# Fitting a minibinder to a death-on-curing toxin

How does a small helical protein cover greasy side chains while also satisfying the positive charges beside them? That is the problem posed by this site on a type II toxin-antitoxin system death-on-curing family toxin from Atopobiaceae. All structures and binding outcomes here come from computation, not from measurement.

The target, possibly one domain of the full protein: MTFEIKYINIDTALAIHEAMIQRFGGSMGLRDIRLLESALAQPAQPFLGKDFYPTISEKAARLAFEIARNHPFIDGNKRTAAACMAAFLSINSVGFSPRKGEVADKIIALAAGEIDYWRWPARNPCGGLQAI

The starting 84-residue minibinder: MARGRYRGMTPEEAKELLRRMMEEAIRRVRRLRGRLSPEELEELKQELFEEILEVYEEIADDVFDDDDFAEMAEAFARFVEALQ

Predicted starting complex, target first:
């Protein structure tokens, strides 16, 4: 098994979007899952047999750009893009740790492949986000 | 109905705010490197990362169009790299 760059998958992006809507408001809803899938795939895009975006920073910026531009959600596309970028940086950066808040911890764990499933706490979602 | 703290800002003002926050964070980490324990330094980096991300997330949909957002995404990613 070779250690590879960890990318944000569909389930992680959807969890992040739900968190952003709960924190900032707006309508839940995915406009087109294929627009999201396309955006999430771009950071790993090869070119001439090599990584088109070779650094973690370039991949992170491209991820954010593609989510915001593809506009896959009803609301909160840019916020979700920023949060997905931050999660990507966190799971691929030695210098950062997901130690703040239950929501952030769960999102990072999903992104890192440490858990397969997480359900947003229904009763006090804003309280958890406030702690982060 | 929530009111964005940055709602009255122009995109240019918001970009300058974020750049200034990122630049000051980098200067602070560089100044304190070697004066803080490794654990204390990592805690500082984490706090600065989270603080600036929160501002960026709050501004993102309220102030920026797609081009301004993308510009700041690149700046944020470079900022995180510079904190290493």
């Amino acid at each position: 098994m070779t250690f590879e760059i960890k990318y944000i998958n569909i389930d992680t992006a959807l969890a992040i979007h739900e968190a952003m809507i709960q924190r900032f408001g707006g309508s839940m809803g995915l406009r087109d899952i294929r627009l999201l899938e396309s955006a999430l795939a771009q950071p790993a895009q090869p070119f001439l047999g090599k990584d088109f975006y070779p650094t973690i920073s370039e991949k992170a910026a491209r991820l954010a750009f593609e989510i915001a531009r593809n506009h896959p959600f009803i609301d909160g596309n840019k916020r979700t893009a920023a949060a997905c970028m931050a999660a990507f940086l966190s799971i691929n950066s030695v210098g950062f740790s997901p130690r703040k808040g239950e929501v952030a911890d769960k999102i990072i764990a999903l992104a890192a492949g440490e858990i397969d499933y997480w359900r947003w706490p229904a009763r006090n979602p804003c309280g958890g986000l406030q702690a982060i | 109905m929530a009111r964005g703290r940055y709602r009255g800002m122009t995109p240019e003002e918001a970009k300058e705010l974020l750049r200034r926050m990122m630049e000051e964070a980098i200067r602070r980490v560089r100044r304190l490197r070697g004066r803080l324990s490794p654990e204390e330094l990592e805690e500082l980096k984490q706090e600065l990362f989270e603080e600036i991300l929160e501002v960026y997330e709050e501004i993102a949909d309220d102030v920026f169009d797609d081009d301004d957002f993308a510009e700041m995404a690149e700046a944020f990613a470079r900022f995180v790299e510079a904190l290493q």

Every mutation is in the binder. Each variant is built on and compared with the working design, the best one so far.

## Around target F96 and R79

Q: Binder V80 rests against target L89 and F96. What does V80E do?

A: The variant ranks far lower, with no reliable binding pose. Glutamate probably pays heavily for bringing a charge into nonpolar surroundings.

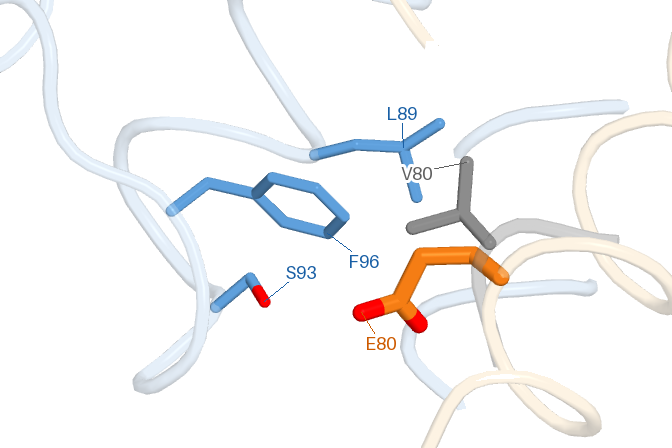
V80E near target L89, S93 and F96, with the old side chain gray, the new one orange and target residues blue. In every panel, a dashed line is a polar contact in that particular model; only those that persist from model to model count as bonds in the text.

Q: Binder D61 lies against target G76, hydrogen-bonds to the backbone of K78 and R79, and forms a salt bridge with R79. Binder L83 touches target F96. What happens with D61N and L83V?

A: The pair is predicted to be strongly deleterious. The pose shifts, N61 merely rests on target R79, and V83 has no steady partner. Losing the carboxylate's bonds is a plausible cause, though the shorter valine may contribute.

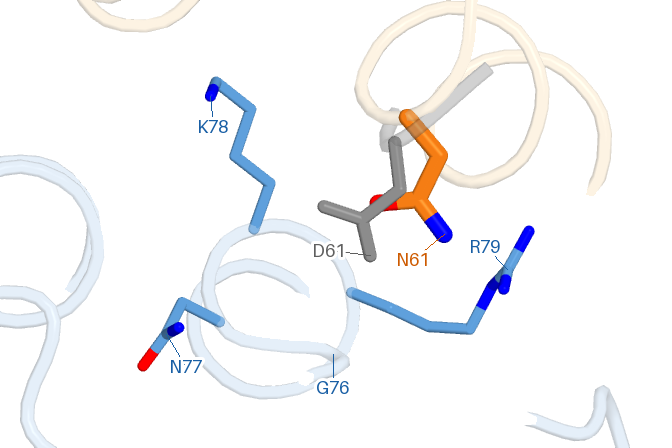
D61N beside target G76, N77, K78 and R79.

Q: Binder Q46 only grazes target F96. How does Q46V fare?

A: It ranks far lower and finds no dependable pose. So faint a contact does not explain this, although valine's poor fit in helices could matter.

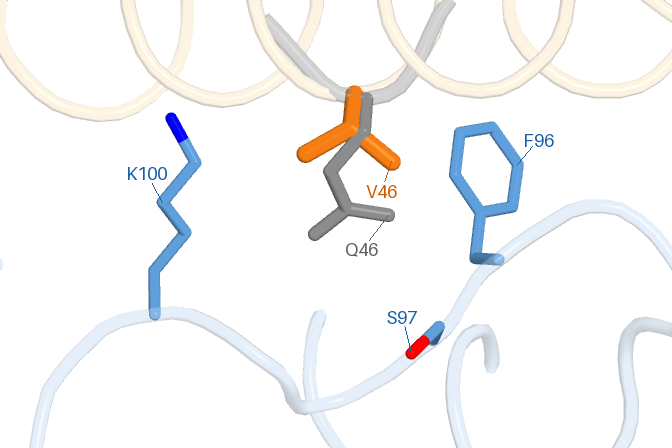
Q46V near target F96, S97 and K100.

Q: Binder E50 has no steady target contact. What follows from reversing its charge with E50R?

A: The predicted effect is severely deleterious. R50 forms a salt bridge with target D116, but the binder shifts, separating its F49 from target F96 and its Y56 from target A82. The new ion pair apparently cannot repay the lost packing.

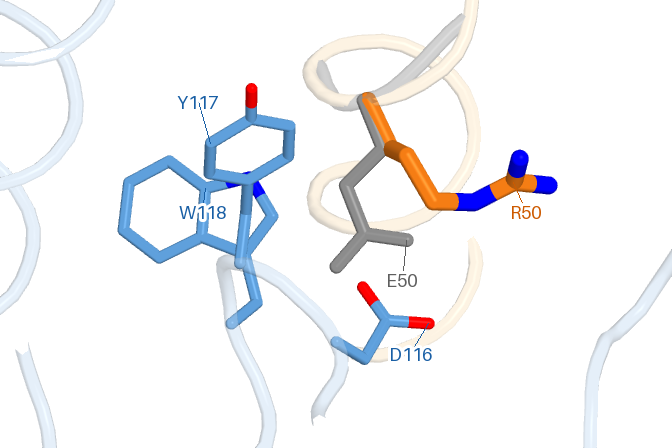
E50R with target D116, Y117 and W118.

## Along the binder's second and third helices

Q: Binder D66 forms a salt bridge with target K78, and binder V80 contacts target L89 and F96. What about D66N with V80I?

A: This variant ranks lower. The pose moves, both new residues only brush the target, and binder F76 leaves target L89. The missing charge, the added bulk or both could be responsible.

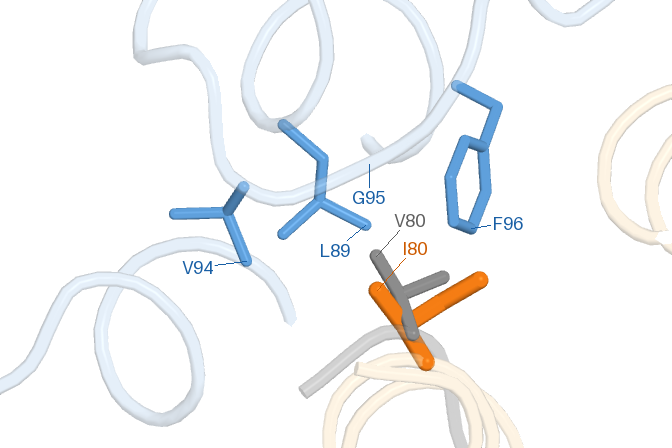
V80I among target L89, V94, G95 and F96.

Q: Binder K45 lightly touches target F96. What does K45F bring?

A: It is predicted to be deleterious. F45 does settle against target F96, so the contacts leave the drop unexplained. An added aromatic contact is no guarantee of improvement.

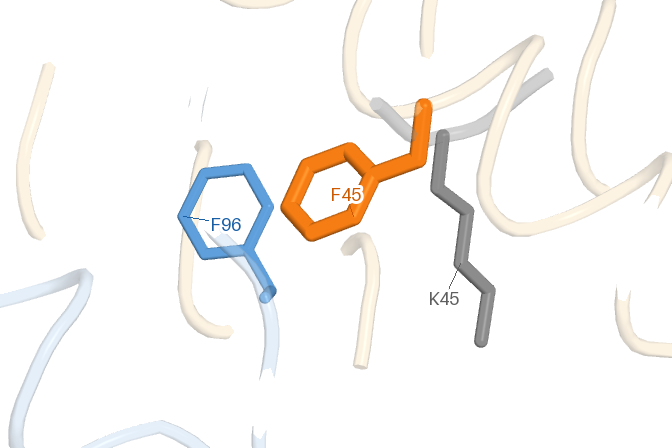
K45F beside target F96.

Q: Binder E57 lies on target M20 and F24, pairs with R23 and has a backbone hydrogen bond with R79. Binder D66 pairs with target K78. How do E57D and D66S fare together?

A: They rank far lower, and no convincing pose emerges. Aspartate keeps the charge but may lack the reach, while serine cannot form a salt bridge.

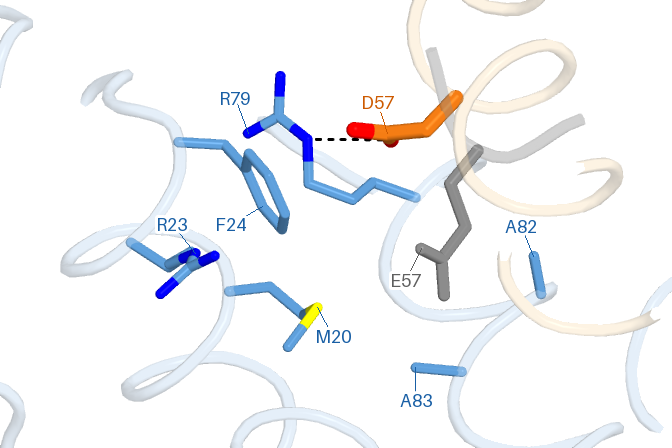
E57D near target M20, R23, F24 and R79.

Q: What if E57D, at that same junction, comes instead with A70R, replacing an alanine that touches target F65?

A: The combination is predicted to be highly deleterious, again without a reliable pose. Suspicion falls on the shared E57D, but it is never tested alone, and arginine may crowd target F65.

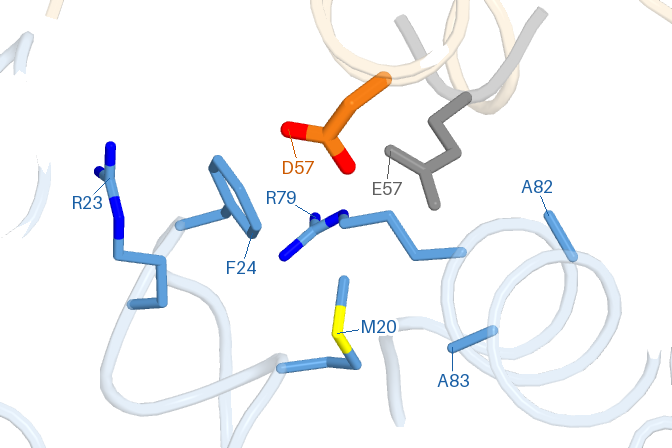
E57D with target M20, R23, F24, R79, A82 and A83.

Q: Binder F76 covers target M85 and L89, while binder Q84 hydrogen-bonds to target S93 and the G95 backbone. What comes of F76W with Q84H?

A: The variant ranks much lower and cannot be placed with confidence. Tryptophan may be too large, or histidine may miss glutamine's hydrogen bonds.

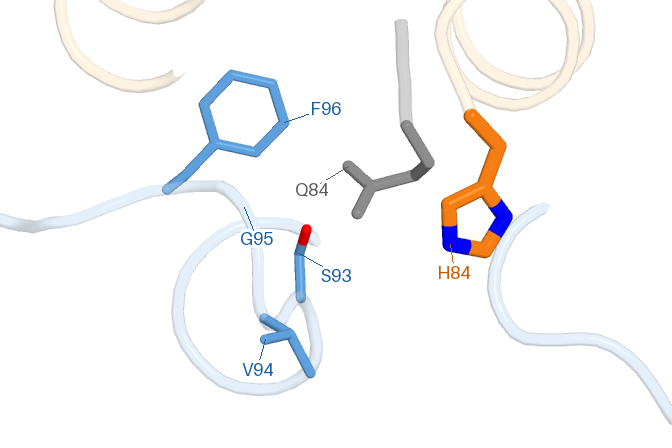
Q84H near target S93, V94, G95 and F96.

Q: Binder L53 touches target A86, and binder A73 touches target M85. What do L53I and A73N do?

A: Together they are predicted to be neutral and are not kept. I53 still meets target A86, and N73 reaches target A61 and A64 as well as M85. Both positions seem to tolerate modest change.

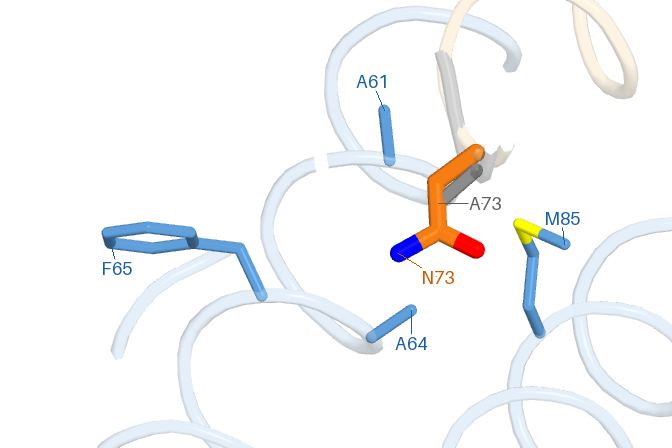
A73N among target A61, A64, F65 and M85.

Q: Binder K45 skims target F96, and binder D65 skims target K78. How does K45F fare alongside D65N?

A: The pair ranks far lower. F45 again meets target F96 and N65 stays marginal, while binder E57 loses target M20. Since K45F alone costs less, D65N probably adds harm, perhaps by removing negative charge near target K78.

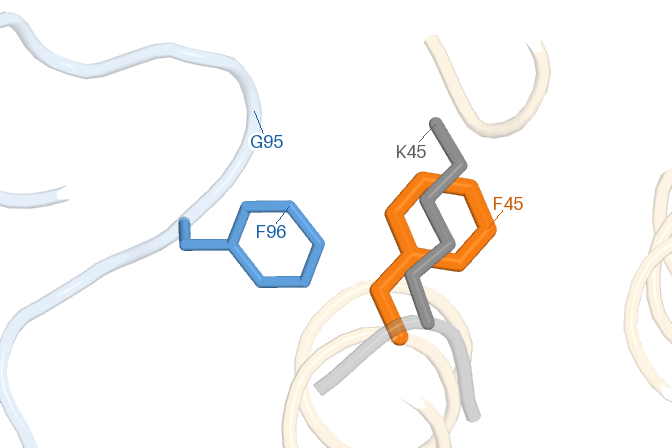
K45F near target G95 and F96.

Q: Binder E81 hydrogen-bonds to target S57, and binder L83 leans on target F96. What is the effect of E81L with L83R?

A: The variant ranks lower. In a shifted pose, L81 contacts target I56, S57 and L89, but R83 has no steady partner. The new packing may not make up for the lost hydrogen bond and leucine contact.

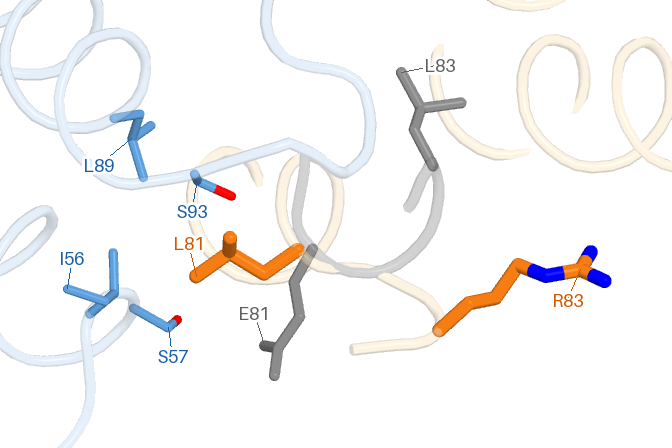
E81L and L83R, with target I56, S57, L89 and S93.

Q: Binder Q46 sits at the edge of target F96, and binder D61 bonds to target K78 and R79. What happens with Q46N and D61L?

A: They are predicted to be strongly deleterious, leaving no trustworthy pose. Leucine cannot replace aspartate's polar bonds, but position 46 is itself sensitive, so either mutation could be the cause.

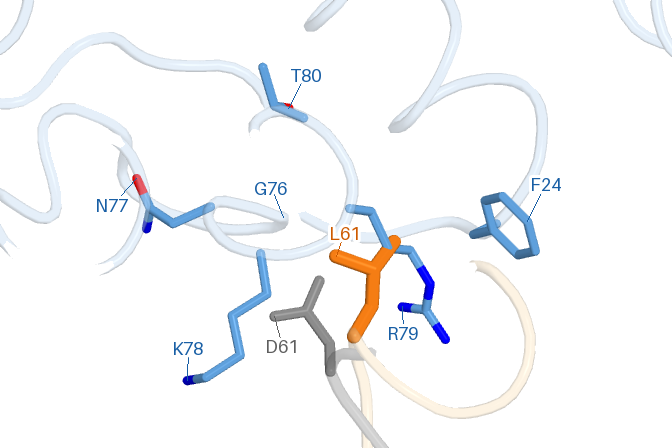
D61L near target F24, G76, K78 and R79.

## The binder's N-terminal region and target M85

Q: Binder M1 makes no lasting target contact, and binder A73 rests on target M85. What about M1P with A73S?

A: The variant ranks higher and becomes the working design. P1 stays off the target, S73 keeps the target M85 contact, and binder E54 now packs against target R23. Serine appears to fit, but the contacts do not reveal which mutation helps.

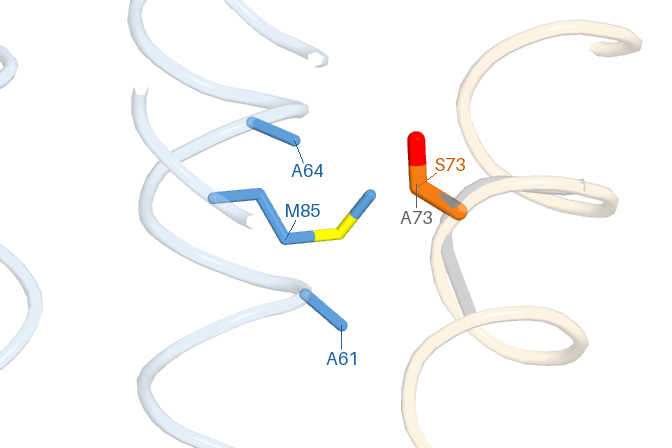
A73S beside target A61, A64 and M85.

Q: Binder R28, in the first helix, has no steady partner on the target. What does R28E do?

A: It is predicted to be beneficial and joins the working design. E28 has no steady partner either, so direct contacts offer no explanation. A more negative binder may suit the target's nearby positive charges.

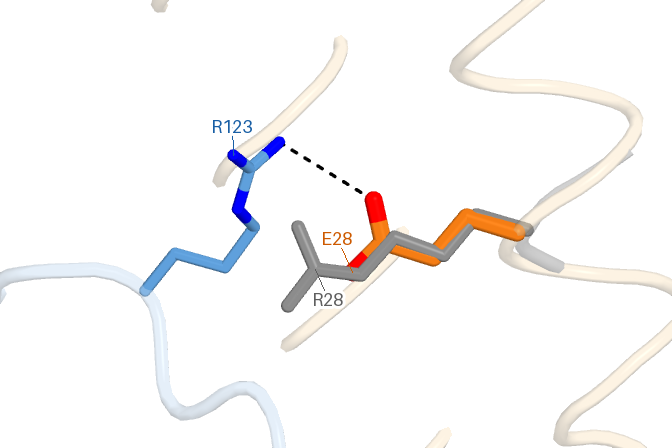
R28E with target R123.

Q: Binder A2 also lies off the interface. How does A2E fare?

A: It ranks about the same and is left out. E2 gains no stable contact, and the result suggests that extra negative charge does not help everywhere.

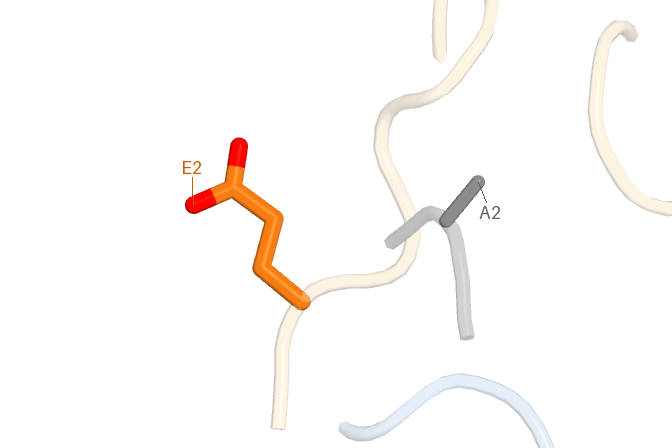
A2E, with no target residue close enough to draw.

## Back around target F96

Q: Binder E50 still lacks a steady contact, and binder V80 sits on target L89 and F96. What do E50F and V80A do together?

A: The variant ranks higher, and both mutations are kept. The pose shifts, with F50 nestling against target F96, L110, A111 and Y117 and making a backbone hydrogen bond with Y117. A80 touches target L89 and V94, and its backbone bonds to that of target G95. Binder E43 gains a salt bridge with target R99, while binder E54 loses its own with target R23. The ring plausibly fills a nonpolar hollow as alanine allows a closer approach, but neither mutation is tested alone.

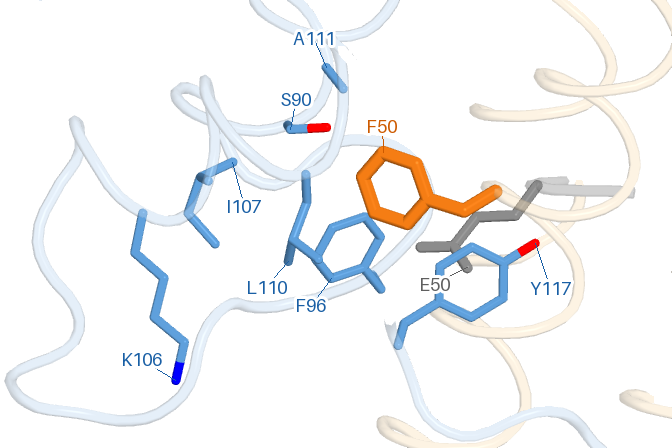
E50F among target F96, I107, L110, A111 and Y117.

## What this target wants

The best design carries M1P, R28E, E50F, A73S and V80A. It ranks far higher than the start and has a confidently predicted interface.

Its sequence: PARGRYRGMTPEEAKELLRRMMEEAIREVRRLRGRLSPEELEELKQELFFEILEVYEEIADDVFDDDDFAEMSEAFARFAEALQ

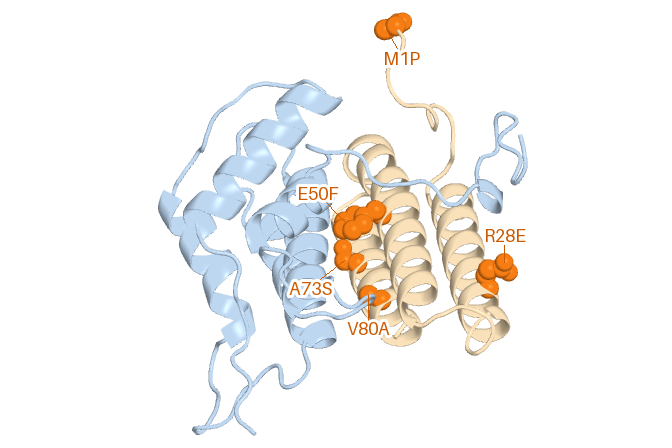
The final complex, with the target pale blue, the binder pale orange and side chains that differ from the start as orange spheres.

At the charged end of the site, the predictions favor acidic binder residues: E57 against target M20, R23 and F24, D61 against target R79 and the neighboring backbone, and D66 against target K78. Every variant that shortens or neutralizes one of these ranks lower, although each also carries another mutation.

Across the nonpolar face, binder F49, L53, Y56, F69 and F76 cover the target helix bearing A82, M85, A86 and L89, and most of them are never varied. The predictions favor an aromatic ring at binder position 50 combined with a small residue at 80. Serine fits at 73, and glutamate is favored over arginine at 28, outside the direct contacts.

They argue against glutamate at binder position 80, arginine at 50, phenylalanine at 45 and valine at 46. They also caution against pursuing a new contact at the expense of the packing and polar bonds already in place.